The site on the bacterial ribosomal silencing factor RsfS poses a mixed chemical problem. Aromatic and aliphatic side chains from its strands and a helical stretch lie among acidic residues and exposed backbone groups, so a binder has to cover greasy surface while accommodating polar neighbours. All structures and outcomes here were computed, with a prediction rather than an experiment deciding each verdict.

Target sequence: MSLHEDEKIKRTVEILQDKKGLDITLLDLRKLTDTSDYFLLSTGTSEQHVRSLAGEVRDKLAEIGEKPWHVEGADSGRWILLDYVHFVVHIFRQEARDFYALERLWGDAERTEFEDRWESETETETEEETSFEFSQF

Starting minibinder, 92 residues: MKKEEIFKALEEFERTGSKESFKRIIELLKEVASPGQKEVIEEVLRDFEKKNGKFHSLMIIQLLLQVFSKLGFSQEELKEISKIFRKVWESQ

Backbone model:
């Protein structure tokens, strides 16, 4: 199986969800900038959590051959930026996210908000599911 | 609102890439910035001078755009400003 850009973003969202990243938000910038197609934002609950989220994204994407072109703020724990060219991952503490306000800055961007996953672990659905059997591959 | 002066300074920065033109932009922003915005602007200026005006940073561009946004620049104006900074800094 190979990943297209949408699949890489979807995989990154799943990584953030698995590591308890909060308020995962995708901004579609394709009509707004020439450099990056998407910003993917998430919030960590502590400086250590912010660093852990960024590290997990880097580690898991590296397993599929994706490494960032550019990394900023790796040691800060307030705002870490991972630039994968067509999408940029931004991981913040809440106060930094509010202060820098990228979502307001790019208010014309189409946005998608993703569910926090840790809450789903306390409730189990009884329905059958077919998790990996899509015949389109 | 000093938008015309700021855009004139931005055009000079686009043309020259000079430290003087960047500092002019910074001075204009500081005249209207809140104390918190001034702190951000000062950090940006220190980093710019530390790297002799030869760096590219998406964080710094976003920080400056946040200041412009708080000063009432429209989304279309922010796109134009972003292109100017990216052009100058990537050409270095």
């Amino acid at each position: 199986m190979s990943l297209h850009e949408d699949e890489k973003i979807k995989r990154t969202v799943e990584i953030l969800q698995d590591k308890k990243g909060l308020d995962i938000t995708l901004l579609d910038l394709r009509k707004l900038t020439d450099t990056s197609d998407y910003f993917l934002l998430s919030t960590g609950t502590s400086e250590q959590h912010v660093r852990s989220l960024a590290g997990e994204v880097r580690d898991k994407l590296a397993e599929i051959g994706e490494k960032p072109w550019h990394v900023e703020g790796a040691d800060s724990g307030r705002w870490i930026l991972l630039d994968y060219v067509h999408f940029v991952v931004h991981i913040f503490r809440q106060e930094a996210r509010d202060f820098y306000a990228l979502e307001r800055l790019w208010g014309d961007a189409e946005r998608t908000e993703f569910e926090d996953r840790w809450e789903s672990e306390t409730e189990t659905e009884t329905e059958e599911e077919t998790s990996f059997e899509f015949s389109q591959f | 609102m000093k938008k015309e002066e700021i855009f004139k300074a931005l055009e000079e920065f686009e043309r020259t890439g000079s430290k003087e033109s960047f500092k002019r932009i910074i001075e204009l922003l500081k005249e209207v910035a809140s104390p918190g915005q001034k702190e951000v602007i000062e950090e940006v200026l220190r980093d710019f001078e530390k790297k002799n005006g030869k760096f590219h940073s998406l964080m710094i561009i976003q920080l400056l755009l946040q200041v412009f946004s708080k000063l009432g620049f429209s989304q279309e104006e922010l796109k134009e400003i972003s292109k100017i900074f990216r052009k100058v800094w990537e050409s270095q």

The binder initially met the target mainly through helix 4, with help from the preceding loop and helix 5. Each round mutated the reference, meaning the best design so far, and was judged against it.

## Round 1: Q62->A

The Q62->A variant's predicted engagement with the target faded. Binder Q62, on helix 4, had rested against target F39, W79 and L102 and hydrogen-bonded to W106. The variant could not be placed reliably, perhaps because alanine was too short to fill that space, and it was dropped.

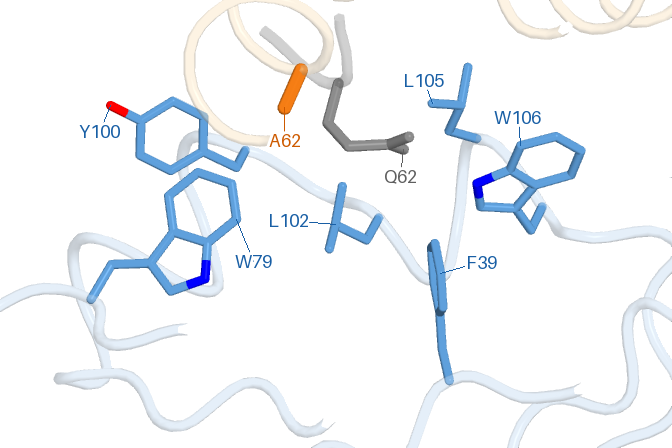
Q62->A near target F39, W79, L102 and W106, with the old side chain gray, the new one orange and target residues blue. Here and below, any dashes link polar atoms that lie close in one sampled model; the text goes by what most predictions agree on, which may be fewer bonds.

## Round 2: L58->A, M59->F and Q62->D

With L58->A, M59->F and Q62->D, the binder was predicted to grip the target worse. On helix 4, L58 had touched target L81 and D83, while M59 lay against target E72, W79, I80 and L81. No dependable complex emerged, and the blame could not be divided among the mutations. The reference stood.

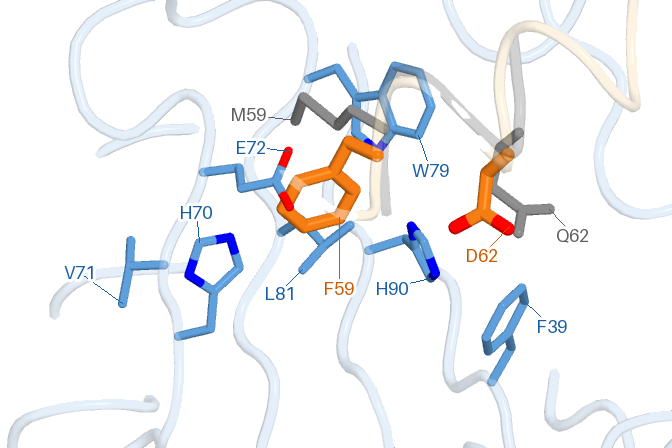
M59->F and Q62->D laid onto the earlier pose, near target F39, E72, W79 and L81.

## Round 3: E90->Q

The E90->Q change was computed to be neutral for binding and was not kept. This helix 5 position made no lasting target contact with or without its charge. Binder L58 lost its contact with target D83 at no evident cost.

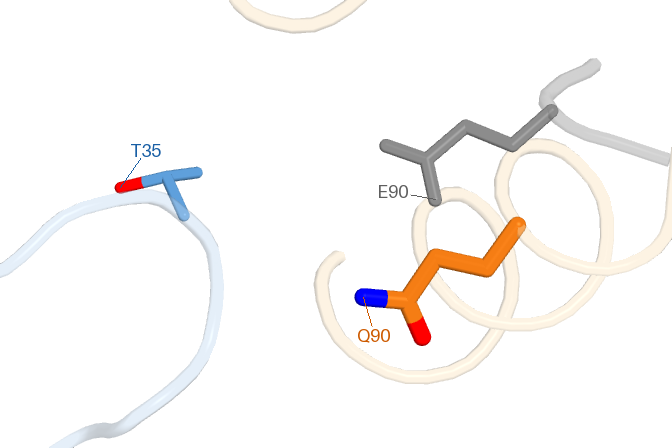
E90->Q shown with target T35.

## Round 4: M59->F

For binding the target, M59->F was predicted to be inferior to the reference and was discarded. Binder M59 had lain across target W79 and L81, its backbone hydrogen-bonded to target E72. Phenylalanine left the placement uncertain, suggesting that a rigid ring fitted these strands less well than a flexible chain.

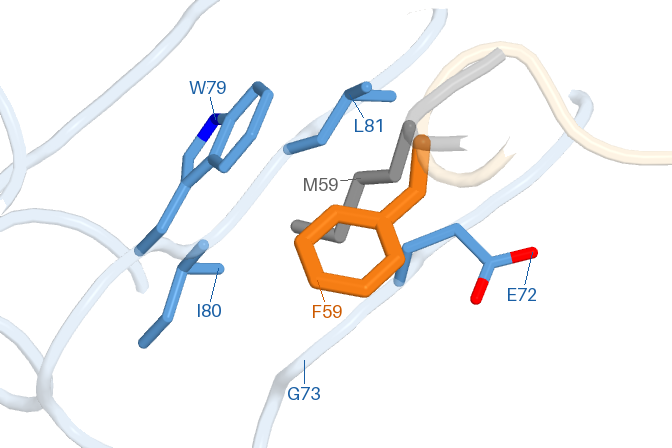
M59->F beside target E72, W79, I80 and L81.

## Round 5: L65->P

The L65->P variant's modelled engagement fell sharply, so leucine stayed. Binder L65 had leaned on target L105 and W106, and no convincing complex remained after the mutation. Proline lacks a backbone amide hydrogen and may have distorted helix 4 as well as removing that packing.

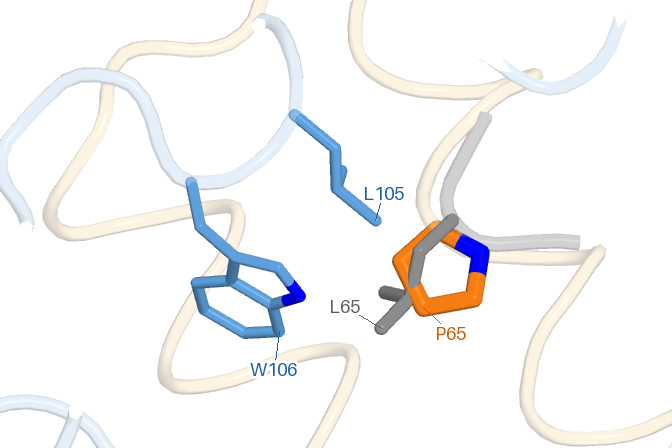
L65->P laid onto the earlier pose, beside target L105 and W106.

## Round 6: L63->A, Q66->V and R86->S

With L63->A, Q66->V and R86->S, the expected grip was about the same, and none was kept. On helix 4, A63 only grazed target W79 and Y100, while V66 still touched Y100 but lost glutamine's hydrogen bond to the target F99 backbone. Binder K70 picked up that backbone, and S86 on helix 5 bonded to target T35. These gains may have offset the losses, which included binder Q62's contact with target L102.

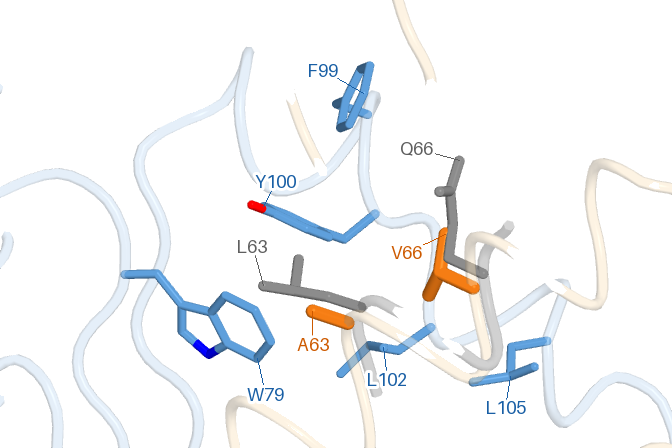
Q66->V and L63->A near target W79, F99 and Y100.

## Round 7: Q62->D, Q75->H and R86->N

Together, Q62->D, Q75->H and R86->N hurt predicted binding badly and were rejected. On helix 5, Q75 had bonded to the target L105 backbone and touched W106 and D108, whereas binder R86 had no stable partner. A short acid at binder position 62 plausibly clashed with its hydrophobic surroundings, but without a reliable structure or separate tests the cause stayed open.

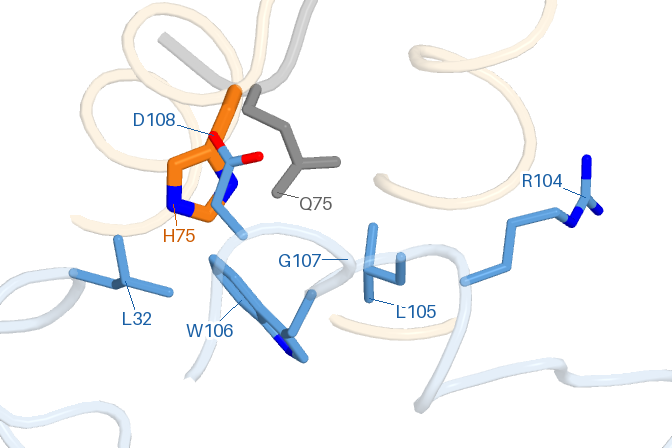
Q75->H laid onto the earlier pose, near target L105, W106 and D108.

## Round 8: G36->Y

In predicted binding, G36->Y left the binder on par with the reference. The helix 3 glycine had made no consistent contact, while tyrosine reached target F99. The added aromatic contact, accompanied by binder L58 leaving target D83, brought no net benefit, and glycine stayed.

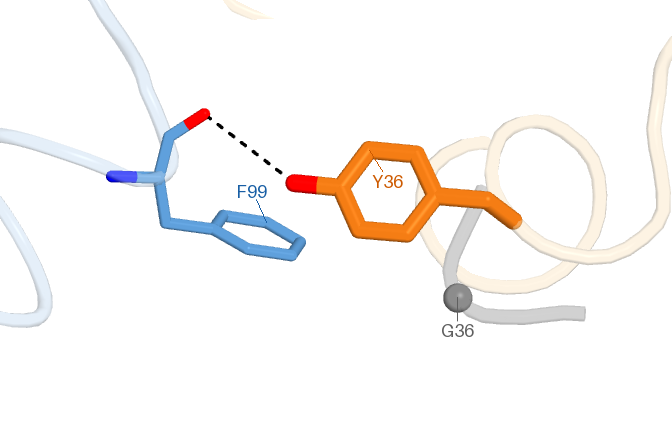
G36->Y beside target F99.

## Round 9: Q62->G, K83->R and R86->L

With Q62->G, K83->R and R86->L, computed engagement fell steeply, and the reference held. On helix 5, K83 had only brushed target D34, and binder R86 had no regular contact. Glycine removed the side chain facing target F39, W79 and L102 and may have loosened helix 4, though the variant had no trustworthy placement and isolated no single cause.

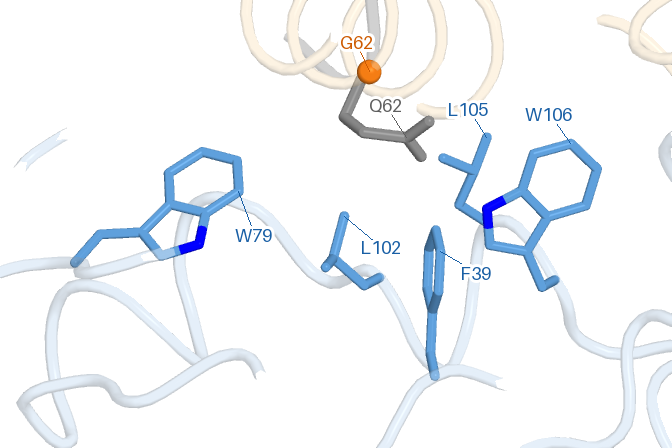
Q62->G laid onto the earlier pose, facing target F39, W79 and L102.

## Round 10: M59->Y

With M59->Y, the modelled binder gripped the target worse, and methionine stayed. Its packing along target E72, W79, I80 and L81 gave way to an uncertain arrangement. As with phenylalanine, a broad ring seemed the wrong shape for this surface.

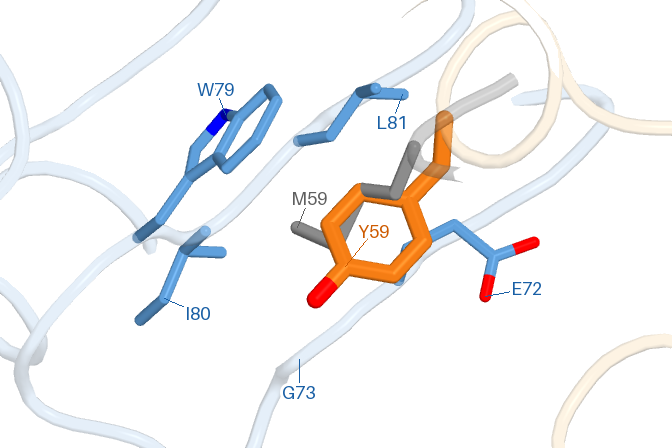
M59->Y beside target E72, W79, I80 and L81.

## Round 11: M59->L

The M59->L change severely hurt predicted binding and was dropped. Although leucine resembles methionine in size and greasiness, no credible fit against target W79 and L81 survived. Taken with the aromatic variants, this suggested that binder position 59 needed a slender, unbranched chain.

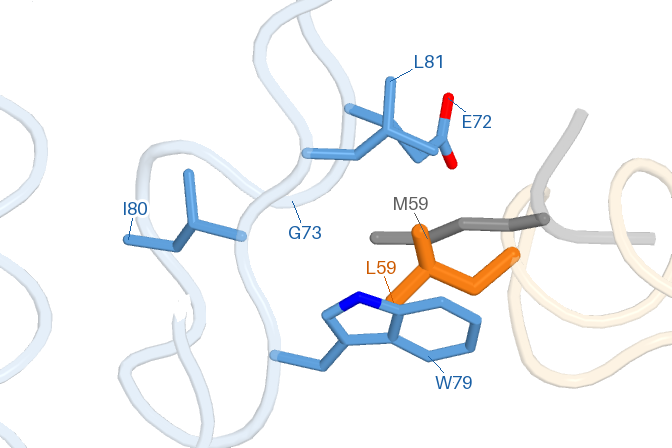
M59->L near target E72, W79 and L81.

## Round 12: Q62->I

For binding the target, Q62->I was predicted to be superior, and it became the reference. Binder I62 kept the packing against target F39, W79 and L102 while giving up the hydrogen bond to W106. Elsewhere, binder S82 bonded to target T33, and binder L58 and Q75 lost touch with target D83 and D108, respectively. Nonpolar bulk apparently mattered more here than the hydrogen bond, consistent with the poorer alanine, aspartate and glycine variants.

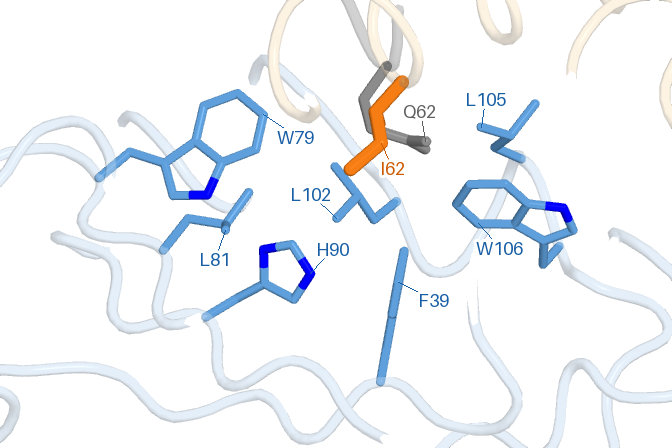
Q62->I among target F39, W79, L102 and W106.

## Round 13: Q66->V

The Q66->V variant's expected engagement remained steady, so the reference was unchanged. In that reference, Q66 on helix 4 bonded to the target Y100 backbone, whereas valine merely skimmed target Y100, L102 and L105. That bond seemed dispensable, as did a lost contact between binder M59 and target I80.

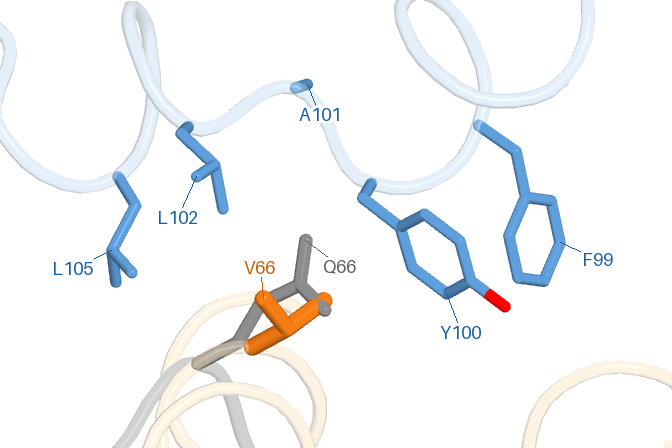
Q66->V near target Y100, L102 and L105.

## Round 14: G36->K, V40->I and Q66->V

With G36->K, V40->I and Q66->V, the binder was predicted to grip better, and all three were carried forward. On helix 3, K36 gained contact with target F99, and I40 reached target Y100 as well as the F99 that valine had touched. Binder V66 again made only glancing contact. Since Q66->V alone had been neutral, fuller coverage of the two rings probably helped, though neither helix 3 mutation could be credited individually.

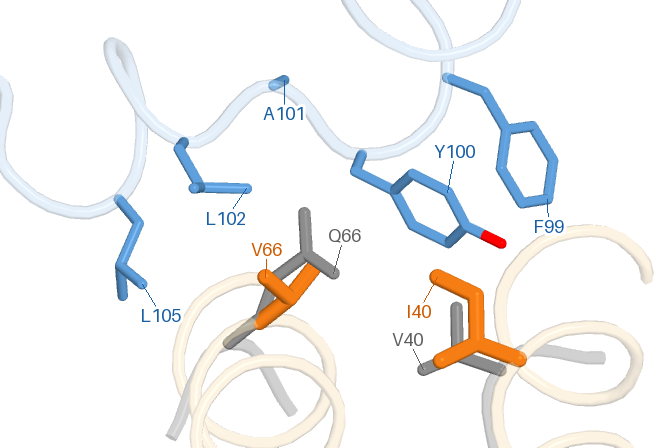
Q66->V and V40->I around target F99, Y100 and L102.

## Round 15: K70->E

The K70->E change helped computed binding and joined the reference. K70 on helix 4 had sat near the similarly positive target R104. Glutamate made no persistent contact, so relief of repulsion was the likely benefit. Binder L65 also gained contact with target W106, and binder K36 bonded to the target F99 backbone, although it now lay near R104 itself.

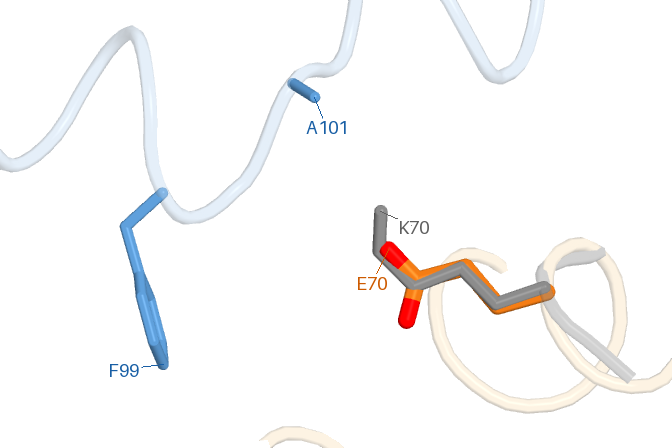
K70->E shown with target F99 and A101.

## Round 16: M59->F, I62->A and S82->E

In modelled binding, M59->F, I62->A and S82->E made the binder far inferior to the reference, and all were discarded. Binder F59 retained methionine's partners, but A62 lost target F39 and W79 and scarcely reached L102 and L105. On helix 5, E82 bonded to target T33 as well as T35. Binder E39 and L58 parted from target F99 and L81, respectively. Poorer central packing probably outweighed the added bond, in line with earlier single mutations at 59 and 62.

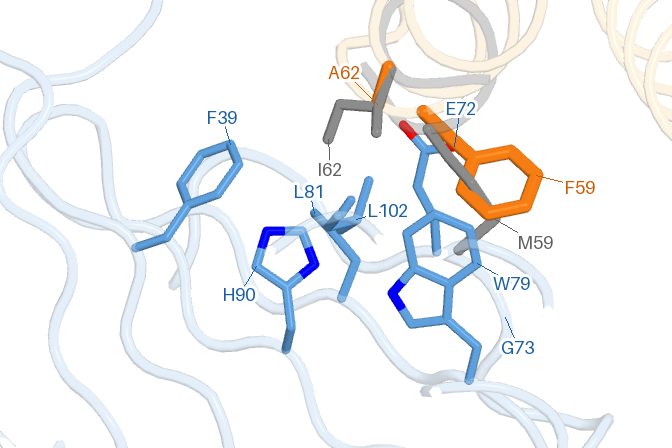
M59->F and I62->A near target F39, E72, W79, L81 and L102.

## Round 17: L58->I

The L58->I variant's predicted engagement weakened, and leucine stayed. Both residues touched target L81 and bonded to E72 through their own backbone, but isoleucine traded target T35 and V88 for H70 and D83. Binder M59 regained target I80, while binder L65 lost target W106. Branching nearer the backbone may have steered the side chain toward less suitable, more polar neighbours.

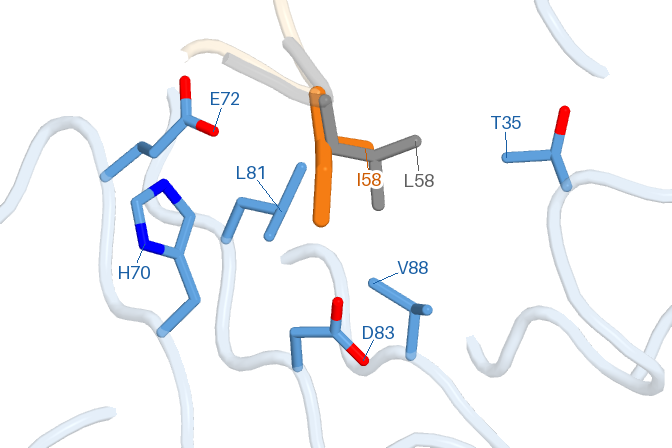
L58->I among target T35, H70, L81, D83 and V88.

## Round 18: S57->L

With S57->L, the computed grip was about the same, and the mutation was not adopted. This loop position still hydrogen-bonded to target E72, now through its backbone, so the serine hydroxyl appeared optional. Binder H56 gained contact with target E72, while binder L58 lost target T35.

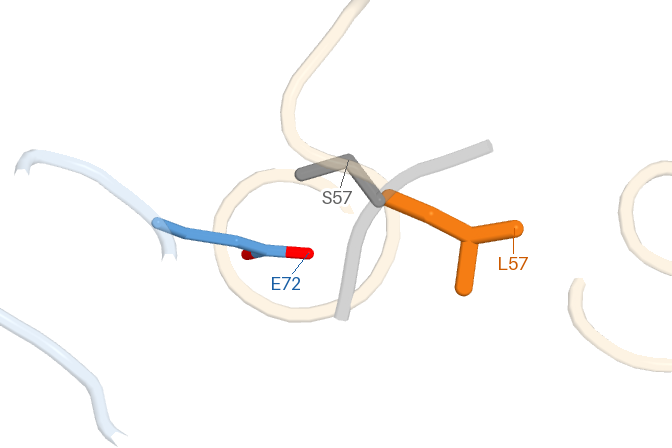
S57->L beside target E72.

## The resulting design

The best design was the reference from round 15, carrying G36->K, V40->I, Q62->I, Q66->V and K70->E. It ranked far above the start in predicted binding, with a confidently modelled interface.

Final sequence: MKKEEIFKALEEFERTGSKESFKRIIELLKEVASPKQKEIIEEVLRDFEKKNGKFHSLMIIILLLVVFSELGFSQEELKEISKIFRKVWESQ

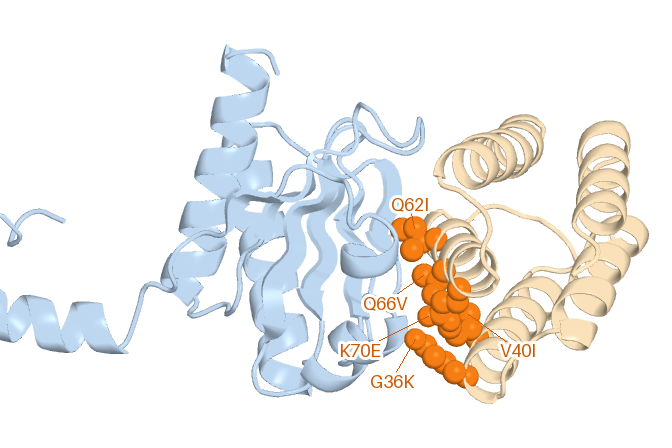
The whole final complex, with the target pale blue, the binder pale orange and side chains that differ from the start as orange spheres.

The predictions favored a closely fitted hydrophobic face on binder helix 4. That meant leucine at 58 against target L81 and V88, methionine at 59 across target W79 and L81, isoleucine at 62 among target F39, W79 and L102, and leucine at 65 against target L105 and W106. The backbones of binder 58 and 59 tied this face to target E72.

Around that core, they favored binder K36 and I40, tested together, over target F99 and Y100, and glutamate over lysine at binder 70, where lysine had approached target R104. Helix 5 supplied polar contacts whose individual worth was untested, from Q75 to the target L105 backbone, K83 to target D34, and S82 and R86 to target T35. Binder positions 57, 66 and 90 tolerated the substitutions tried. The predictions argued against isoleucine at 58, rings or branching at 59, small or acidic residues at 62, and proline at 65.